Q: The target is a protein annotated as polyketide cyclase / dehydrase and lipid transport. What chemical problem does its site pose for a nanobody?

A: The site is largely helical and rich in arginine. Such side chains have charged tips on long hydrocarbon stems, so a binder faces both charge and greasy surface. The structures and outcomes here are all computed, with no affinity measurements behind them.

Q: The target sequence is: MKDSRIDVVDETFVDAPPAVIRERVGDEAWAQQVWPHVRREVVRDRGVKGIRWAVTGQVSGEMEVWIEPWWDGAIVHHYLRGHRQPGAPRDVATRHTLRWKRAVHGLKDGLEGNSL

The starting nanobody is: QVKLEESGGGLVQAGGSLRLSCAASGSISSISVMGWFRQAPGKEREFVADIDFIEGSTYYADSVKGRFTIYRDNYKNTVYLQMNSLKPEDTAVYYCNAFDDKTVENYWGQGTQVTVSS

Structure prediction before any mutation:
């Protein structure tokens, strides 16, 4: 059995226009908060629909943010699929999920006016 | 609930150093990451550095790598940001952040002003 497989999926509603969310997700300073454990190479920029990357580092595979319009805002989907690399923590998927949830909920709070 | 108290900000000349401290109190057993963000006037809040509590891994924004060092104390409730070789562009309000992975909540300090004069 291969215990190195990574399959992270998350969905978070953000009550903000898709274009605003896309601008924030595409910001490099923001990305350094979320994904310092991988190097990202854009494979497809889908504009307001999101971004898909190839990733290397602690995980090798593919990663995506997909912004699905929903009511007054969007459902922000996040995927990381691939394999944990040698030397990476055994719990890299859990850590990736925690970093994503921290970042996307921070973005949600800021755009919805709930933080600070 | 989690309360964060920052200290250590101030006015310093370019090339100088400051150390920021953030003490966490309250229901902190589920806190998995603590770190620092900063916000300059008219700009969005941006990531500076953080440290995870699982294995102590540290991460830095590119703009501060090699100049800033984040670390935590032996008691796991205070984090520090050692800021060396400060530049005027480091001028900002620095905010401590803590993330509770059980409740999926971010907590923020009140901020501490760092001003770097040329």
């Amino acid at each position: 059995m291969k215990d190195s497989r990574i399959d992270v999926v998350d969905e978070t509603f953000v009550d903000a226009p898709p274009a605003v969310i896309r601008e924030r997700v595409g910001d490099e300073a923001w990305a350094q908060q979320v994904w310092p454990h991988v190097r990202r190479e854009v494979v497809r920029d889908r504009g307001v629909k999101g971004i898909r990357w190839a990733v290397t580092g602690q995980v090798s595979g593919e990663m995506e943010v997909w912004i699905e319009p929903w009511w007054d805002g969007a459902i922000v989907h996040h995927y990381l699929r691939g394999h944990r690399q040698p030397g990476a923590p055994r719990d890299v998927a859990t850590r990736h999920t925690l970093r994503w949830k921290r970042a996307v909920h921070g973005l949600k709070d800021g755009l919805e006016g709930n933080s600070l | 609930q989690v309360k964060l108290e920052e200290s250590g900000g101030g006015l310093v000349q370019a090339g100088g150093s400051l150390r920021l401290s953030c003490a966490a109190s309250g229901s902190i057993s589920s806190i998995s990451v603590m770190g620092w963000f900063r916000q300059a006037p008219g700009k969005e809040r941006e990531f500076v550095a953080d440290i995870d509590f699982i294995e102590g891994s540290t991460y830095y924004a590119d703009s501060v790598k090699g100049r800033f060092t984040i670390y935590r104390d032996n008691y796991k409730n205070t984090v520090y940001l050692q800021m060396n070789s400060l530049k005027p562009e480091d001028t900002a309000v620095y905010y401590c952040n803590a993330f509770d992975d059980k409740t999926v909540e971010n907590y923020w300090g009140q901020g501490t002003q760092v001003t770097v004069s040329s």

Numbering each chain sequentially, without an antibody scheme, how do they meet?

A: The binder's CDR loops lie against a target helix bearing Arg95, Leu98, Arg99, Lys101, Arg102 and His105. The binder's framework residues Phe37 and Phe47 rest against target Gln33.

Q: Each trial alters the incumbent, the best binder so far. How does the first, Ile54Glu/Phe99Thr, fare?

A: Ile54 in CDR2 lies against target Arg95, and Phe99 in CDR3 against target Leu98, Lys101 and Arg102. Computed binding goes down, so the starting design stays. No reliable pose emerges. Threonine may be too small to cover the ring's patch, though either replacement could be responsible.

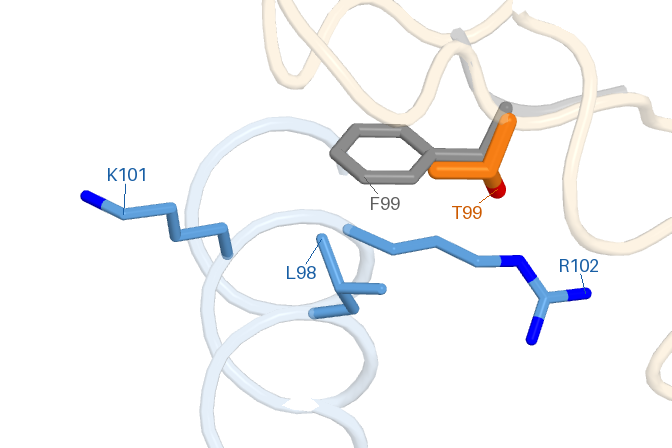
Phe99Thr is overlaid on the earlier pose beside target Leu98, Lys101 and Arg102, with the old side chain gray, the new one orange and target residues blue. Each close-up shows one of several predicted models, with close polar atoms joined by dashes; the text follows the consensus of the predictions, so the two can differ.

Q: What about Asp50Leu/Tyr59Phe, both in CDR2?

A: Asp50 forms salt bridges with target Arg99 and Arg102, while Tyr59 leans on target Pro36 and Arg99. The pair brings a predicted loss and is dropped. The variant cannot be placed with confidence, but removing an acid from beside these arginines is a plausible cost. The missing tyrosine hydroxyl may also matter.

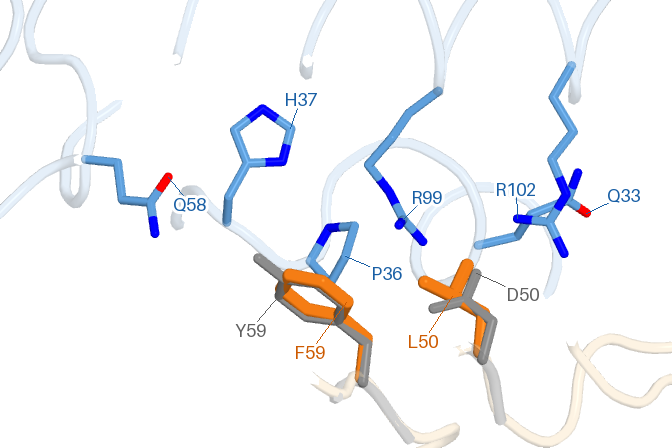
Asp50Leu/Tyr59Phe is overlaid on the earlier pose, near target Pro36, Arg99 and Arg102.

Q: And Phe99Tyr on its own?

A: This adds a hydroxyl to the ring covering target Leu98, Lys101 and Arg102. It scores below the incumbent, and phenylalanine stays. There is no dependable pose to inspect, but the hydroxyl might crowd the patch or be buried without a hydrogen-bond partner.

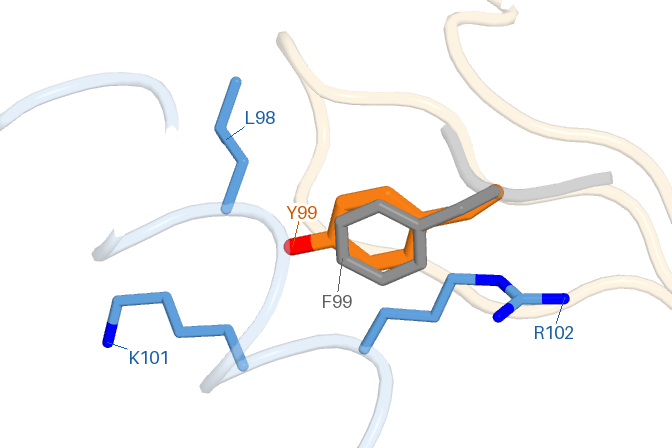
Phe99Tyr is shown with target Leu98, Lys101 and Arg102.

Q: What does Asp52Ser/Glu55Val do?

A: Both CDR2 acids form salt bridges with target Arg95, and Glu55 also sits near the like charge of target Asp91. The combination is predicted to be harmful and is discarded. Its geometry is uncertain, though losing both acids probably leaves Arg95 without a charge partner.

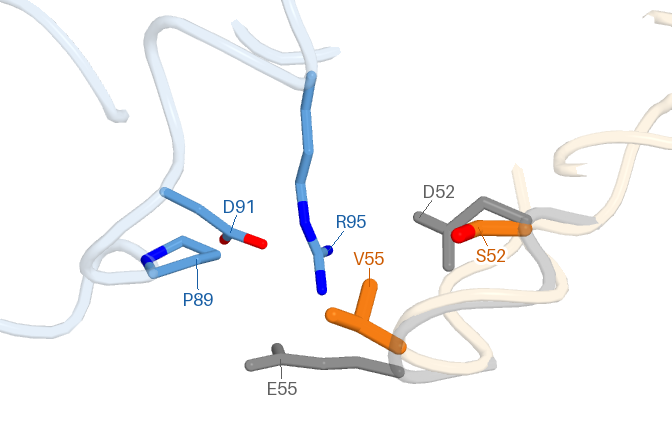
Asp52Ser/Glu55Val is superimposed on the earlier pose beside target Pro89, Asp91 and Arg95.

Q: How about Glu55Gly/Phe99Tyr?

A: Binder Glu55 pairs with target Arg95, and Phe99 covers the patch around target Leu98. Computed binding falls, leaving the incumbent in place, and no trustworthy pose results. The tyrosine is already unfavorable alone, so this says little about glycine.

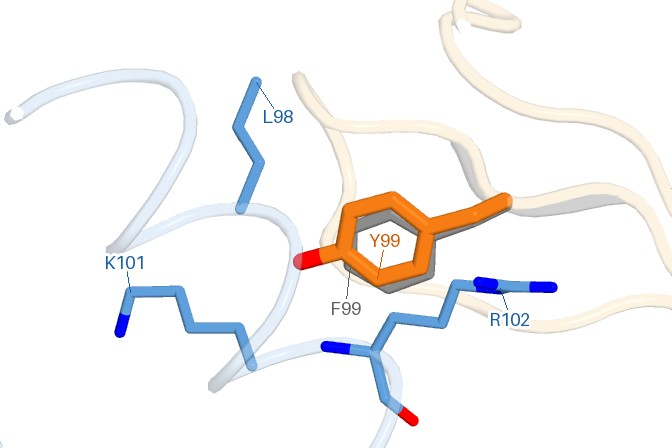
Phe99Tyr is overlaid on the earlier pose with target Leu98, Lys101 and Arg102.

Q: What happens with Val33Leu/Glu55Asp?

A: Val33 in CDR1 touches only target Arg102, while Glu55 bridges to target Arg95. Computed binding goes up by a large margin, and this becomes the incumbent.

Leu33 reaches target Leu98 and Arg99 as well as Arg102. Asp55 keeps the salt bridge and remains close to target Asp91, while binder Asn97 loses its hydrogen bond to Arg102. The longer leucine plausibly fills space against Leu98 and the arginine stems, shielding hydrocarbon from water, but neither replacement is tested alone.

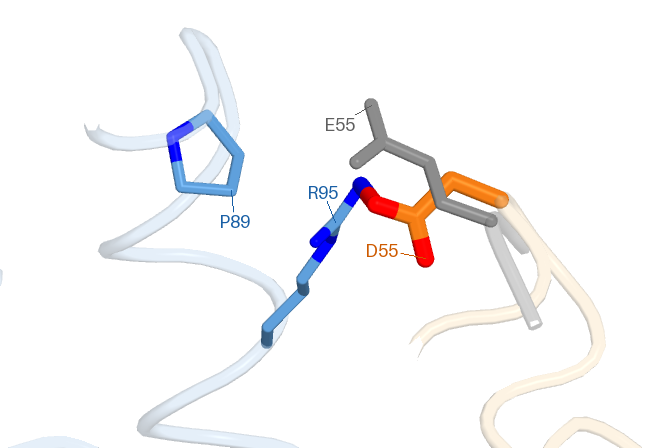
Glu55Asp is shown beside target Pro89 and Arg95.

Q: From that design, what comes of Leu33Ser/Ile54Val?

A: Leu33 nestles against target Leu98, Arg99 and Arg102, whereas Ile54 now only grazes target Asp91. The predicted loss is large, and the pair is rejected. With no convincing pose, the likeliest inference is that small, polar serine gives up the leucine's packing.

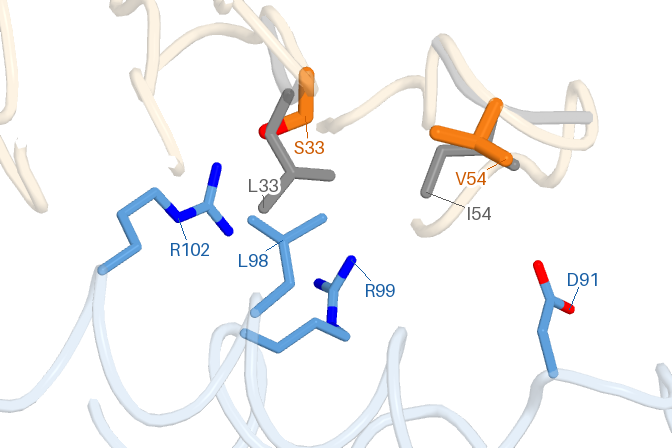
Leu33Ser/Ile54Val is laid over the earlier pose near target Asp91, Leu98, Arg99 and Arg102.

Q: What does the single replacement Asp55Gln show?

A: Binder Asp55 lies against target Arg95 and pairs with its charge, close to target Asp91. The replacement is predicted to be harmless, scoring about level with the incumbent, which keeps its aspartate. Gln55 merely brushes Asp91. Losing an attraction may be offset by relieving a repulsion, so this salt bridge looks dispensable.

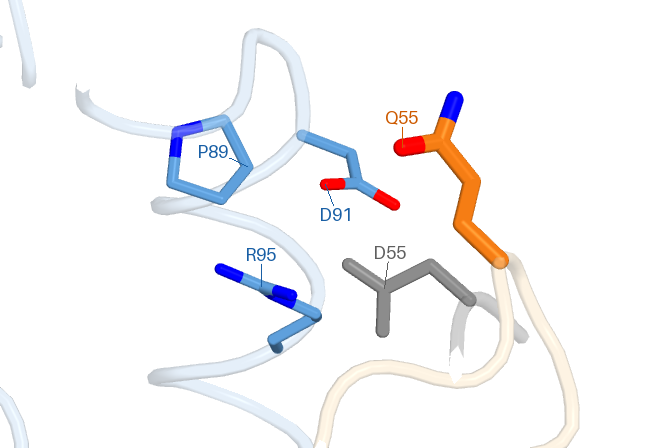
Asp55Gln appears with target Pro89, Asp91 and Arg95.

Q: And Asp52Lys/Asp55Tyr?

A: In the incumbent, Asp52 makes only glancing contact with target Arg95 and Leu98, and Asp55 supplies the bridge to Arg95. The variant scores far below it and is set aside. Its placement is unresolved, but removing both acids and adding a positive charge beside arginine is likely to be repulsive.

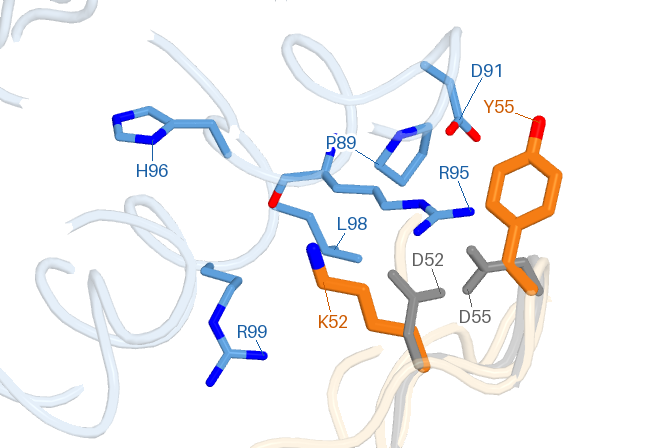
Asp52Lys/Asp55Tyr is overlaid on the earlier pose near target Asp91, Arg95, Leu98 and Arg99.

Q: How does Tyr59Ser/Asp101Asn compare?

A: Tyr59 rests on target Pro36 and Arg99, and Asp101 in CDR3 on target Leu98. The modelled interface deteriorates, so neither replacement is kept. Ser59 still touches Pro36 and now hydrogen-bonds to Arg99, while Asn101 stays against Leu98. That bond may not repay the lost ring packing, or removing an acid may weaken attraction to this positive site.

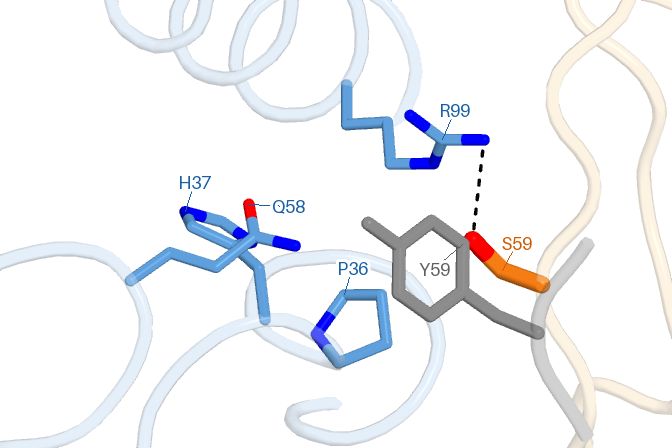
Tyr59Ser is shown among target Pro36, His37, Gln58 and Arg99.

Q: What about Val104Phe in CDR3?

A: Val104 sits against target Lys101 and His105. Computed binding goes down, and valine stays. Phe104 touches the same residues, but contacts shift elsewhere. Binder Ser57 meets target Arg95, binder Asp62 loses its backbone hydrogen bond to target Gln32, and binder Asp101 leaves target Leu98. The rigid ring may nudge the whole nanobody into a poorer fit.

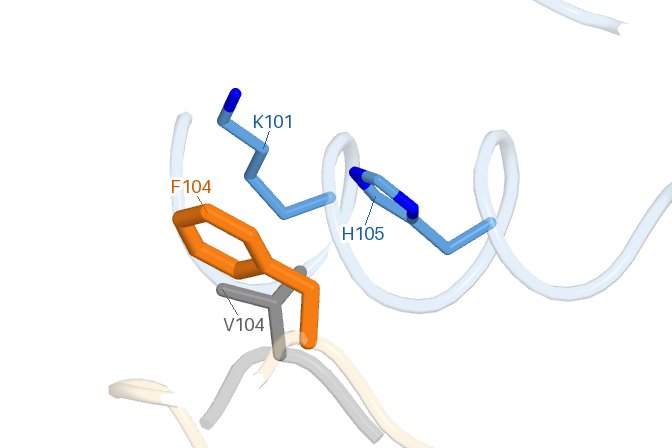
Val104Phe appears beside target Lys101 and His105.

Q: What follows from Asp50Met/Tyr59Asp?

A: Asp50 pairs with target Arg99 and Arg102, and Tyr59 covers target Pro36 and Arg99. A large predicted loss rules the pair out, and no clear pose emerges. An acid at binder position 59 apparently cannot make up for losing both the original acid and the ring.

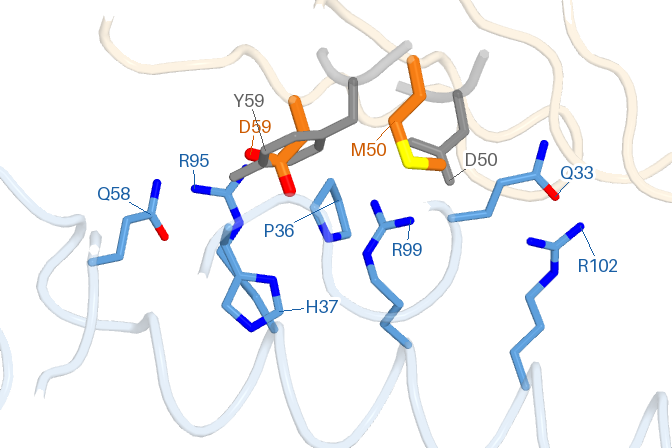
Asp50Met/Tyr59Asp is shown with target Pro36, Gln58, Arg99 and Arg102.

Q: And from Ser57Ala/Phe99Ser?

A: Ser57 in CDR2 hardly reaches target Arg95, while Phe99 spans target Leu98, Lys101 and Arg102. Computed binding drops steeply, and the incumbent stands. The new contacts are uncertain, but the missing phenyl ring is the likelier cause, since every variant that replaces it fares worse.

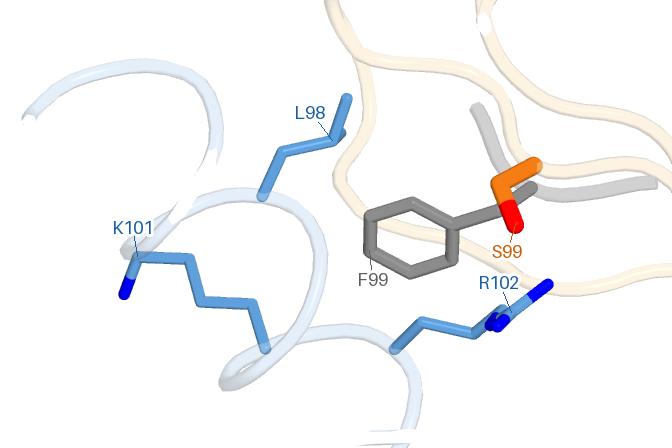
Phe99Ser is superimposed on the earlier pose by target Leu98, Lys101 and Arg102.

Q: How does Leu33Gln/Asp55Ala turn out?

A: Leu33 contacts target Leu98, Arg99 and Arg102, and Asp55 pairs with target Arg95. This is predicted to be very harmful and is not kept. No reliable pose is available. Since the charge at binder position 55 seems expendable, suspicion falls on placing a polar amide in leucine's greasy niche, though alanine may contribute.

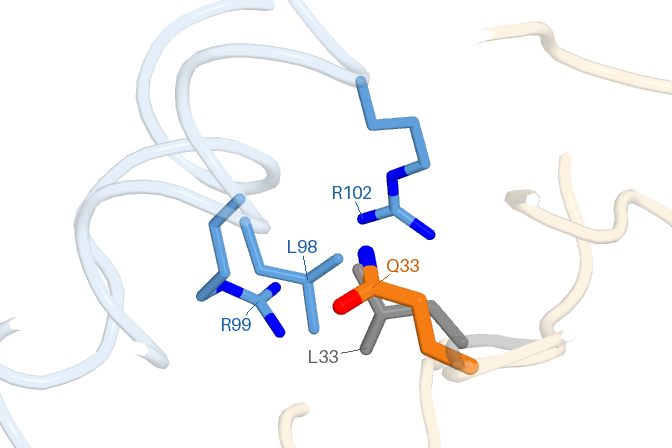
Leu33Gln is overlaid on the earlier pose against target Leu98, Arg99 and Arg102.

Q: What about Leu33Ser/Ile54Asp?

A: Leu33 occupies that same niche, and Ile54 skims target Asp91. The variant scores far below the incumbent and is dropped, with no settled pose. Both trials with serine here suggest lost packing, and the new aspartate might also repel Asp91.

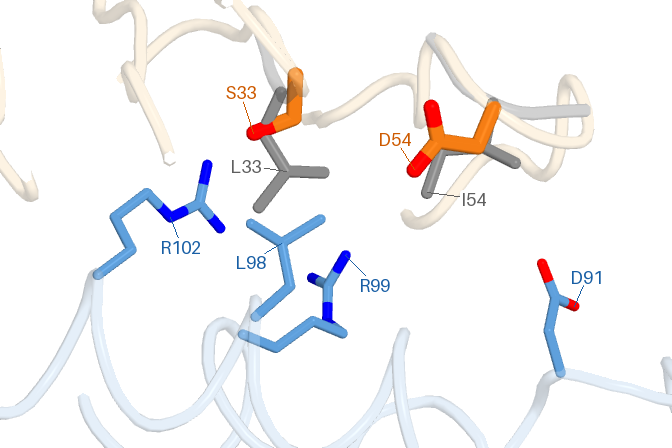
Leu33Ser/Ile54Asp is laid over the earlier pose with target Asp91, Leu98, Arg99 and Arg102.

Q: What does Val104Leu/Glu105Leu do in CDR3?

A: Val104 touches target Lys101 and His105, while binder Glu105 has no consistent target partner. The modelled interface improves, making this the incumbent.

Leu104 keeps valine's partners, and Leu105 still lacks a lasting contact. Elsewhere, binder Ile54 settles against target Arg95 and binder Asp101 leaves target Leu98. These contacts do not clearly explain the gain. Flexible leucine might fit where phenylalanine does not, but the two replacements cannot be separated.

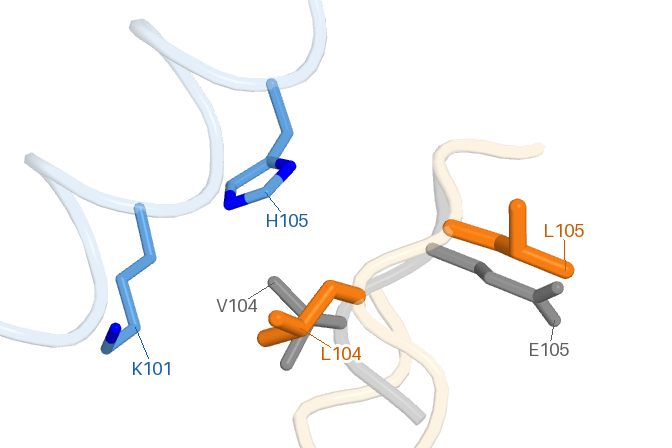
Val104Leu/Glu105Leu is shown with target Lys101 and His105.

Q: And Ser57Leu on that background?

A: Binder Ser57 only lightly contacts target Arg95 and Arg99. The result is a predicted gain, and the replacement is carried forward. Leu57 lies against Arg95, probably covering its hydrocarbon stem as serine cannot. Binder Leu105 and Tyr107 also come to rest on target Leu116, so some benefit may arise from a wider adjustment.

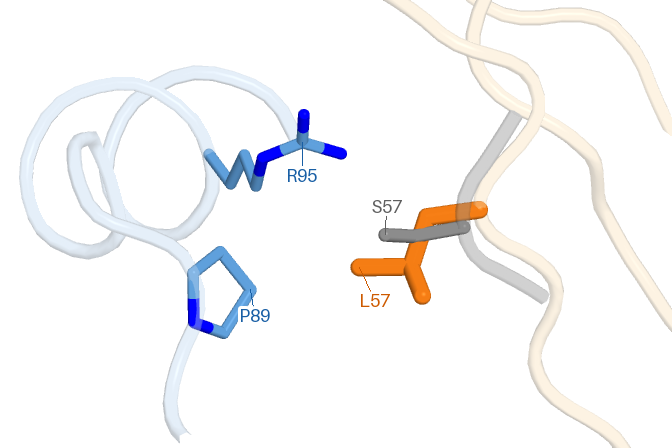
Ser57Leu appears beside target Pro89 and Arg95.

Q: Which design is best overall?

A: The one carrying Val33Leu/Glu55Asp/Ser57Leu/Val104Leu/Glu105Leu. Its computed binding is far above that of the start, and its interface is confidently modelled.

Its sequence is: QVKLEESGGGLVQAGGSLRLSCAASGSISSISLMGWFRQAPGKEREFVADIDFIDGLTYYADSVKGRFTIYRDNYKNTVYLQMNSLKPEDTAVYYCNAFDDKTLLNYWGQGTQVTVSS

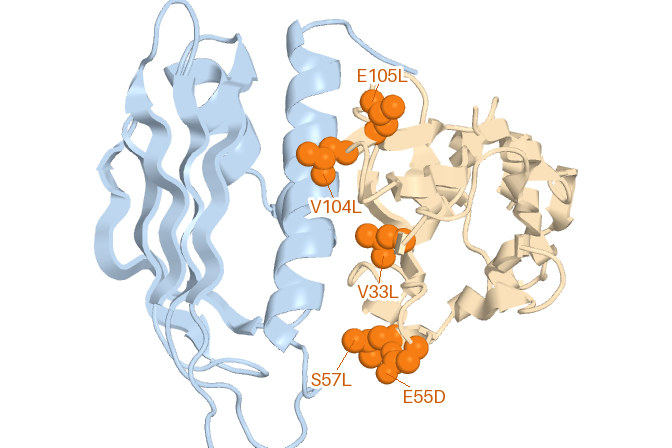
The whole final complex shows the target in pale blue and the binder in pale orange, with side chains that differ from the start as orange spheres.

Q: So what does this target want from a binder?

A: The predictions favor hydrophobic packing along the target helix, with acids placed at the arginine tips. Binder Leu33 and Phe99 cover the patch around target Leu98 and Arg102, and binder Asp50 pairs with target Arg99 and Arg102. Target Arg95 takes packing from binder Ile54 and Leu57 and charge from Asp52 and Asp55, although glutamine is tolerated at 55.

At the edges, they favor binder Tyr59 against target Pro36 and Arg99, and an aliphatic side chain at binder position 104 against target Lys101 and His105. They disfavor tyrosine at 99 and phenylalanine at 104. On the less direct evidence of paired replacements, they also argue against polar residues at 33, small ones at 59 or 99, removing the acid at 50, and stripping the acids from 52 and 55 together.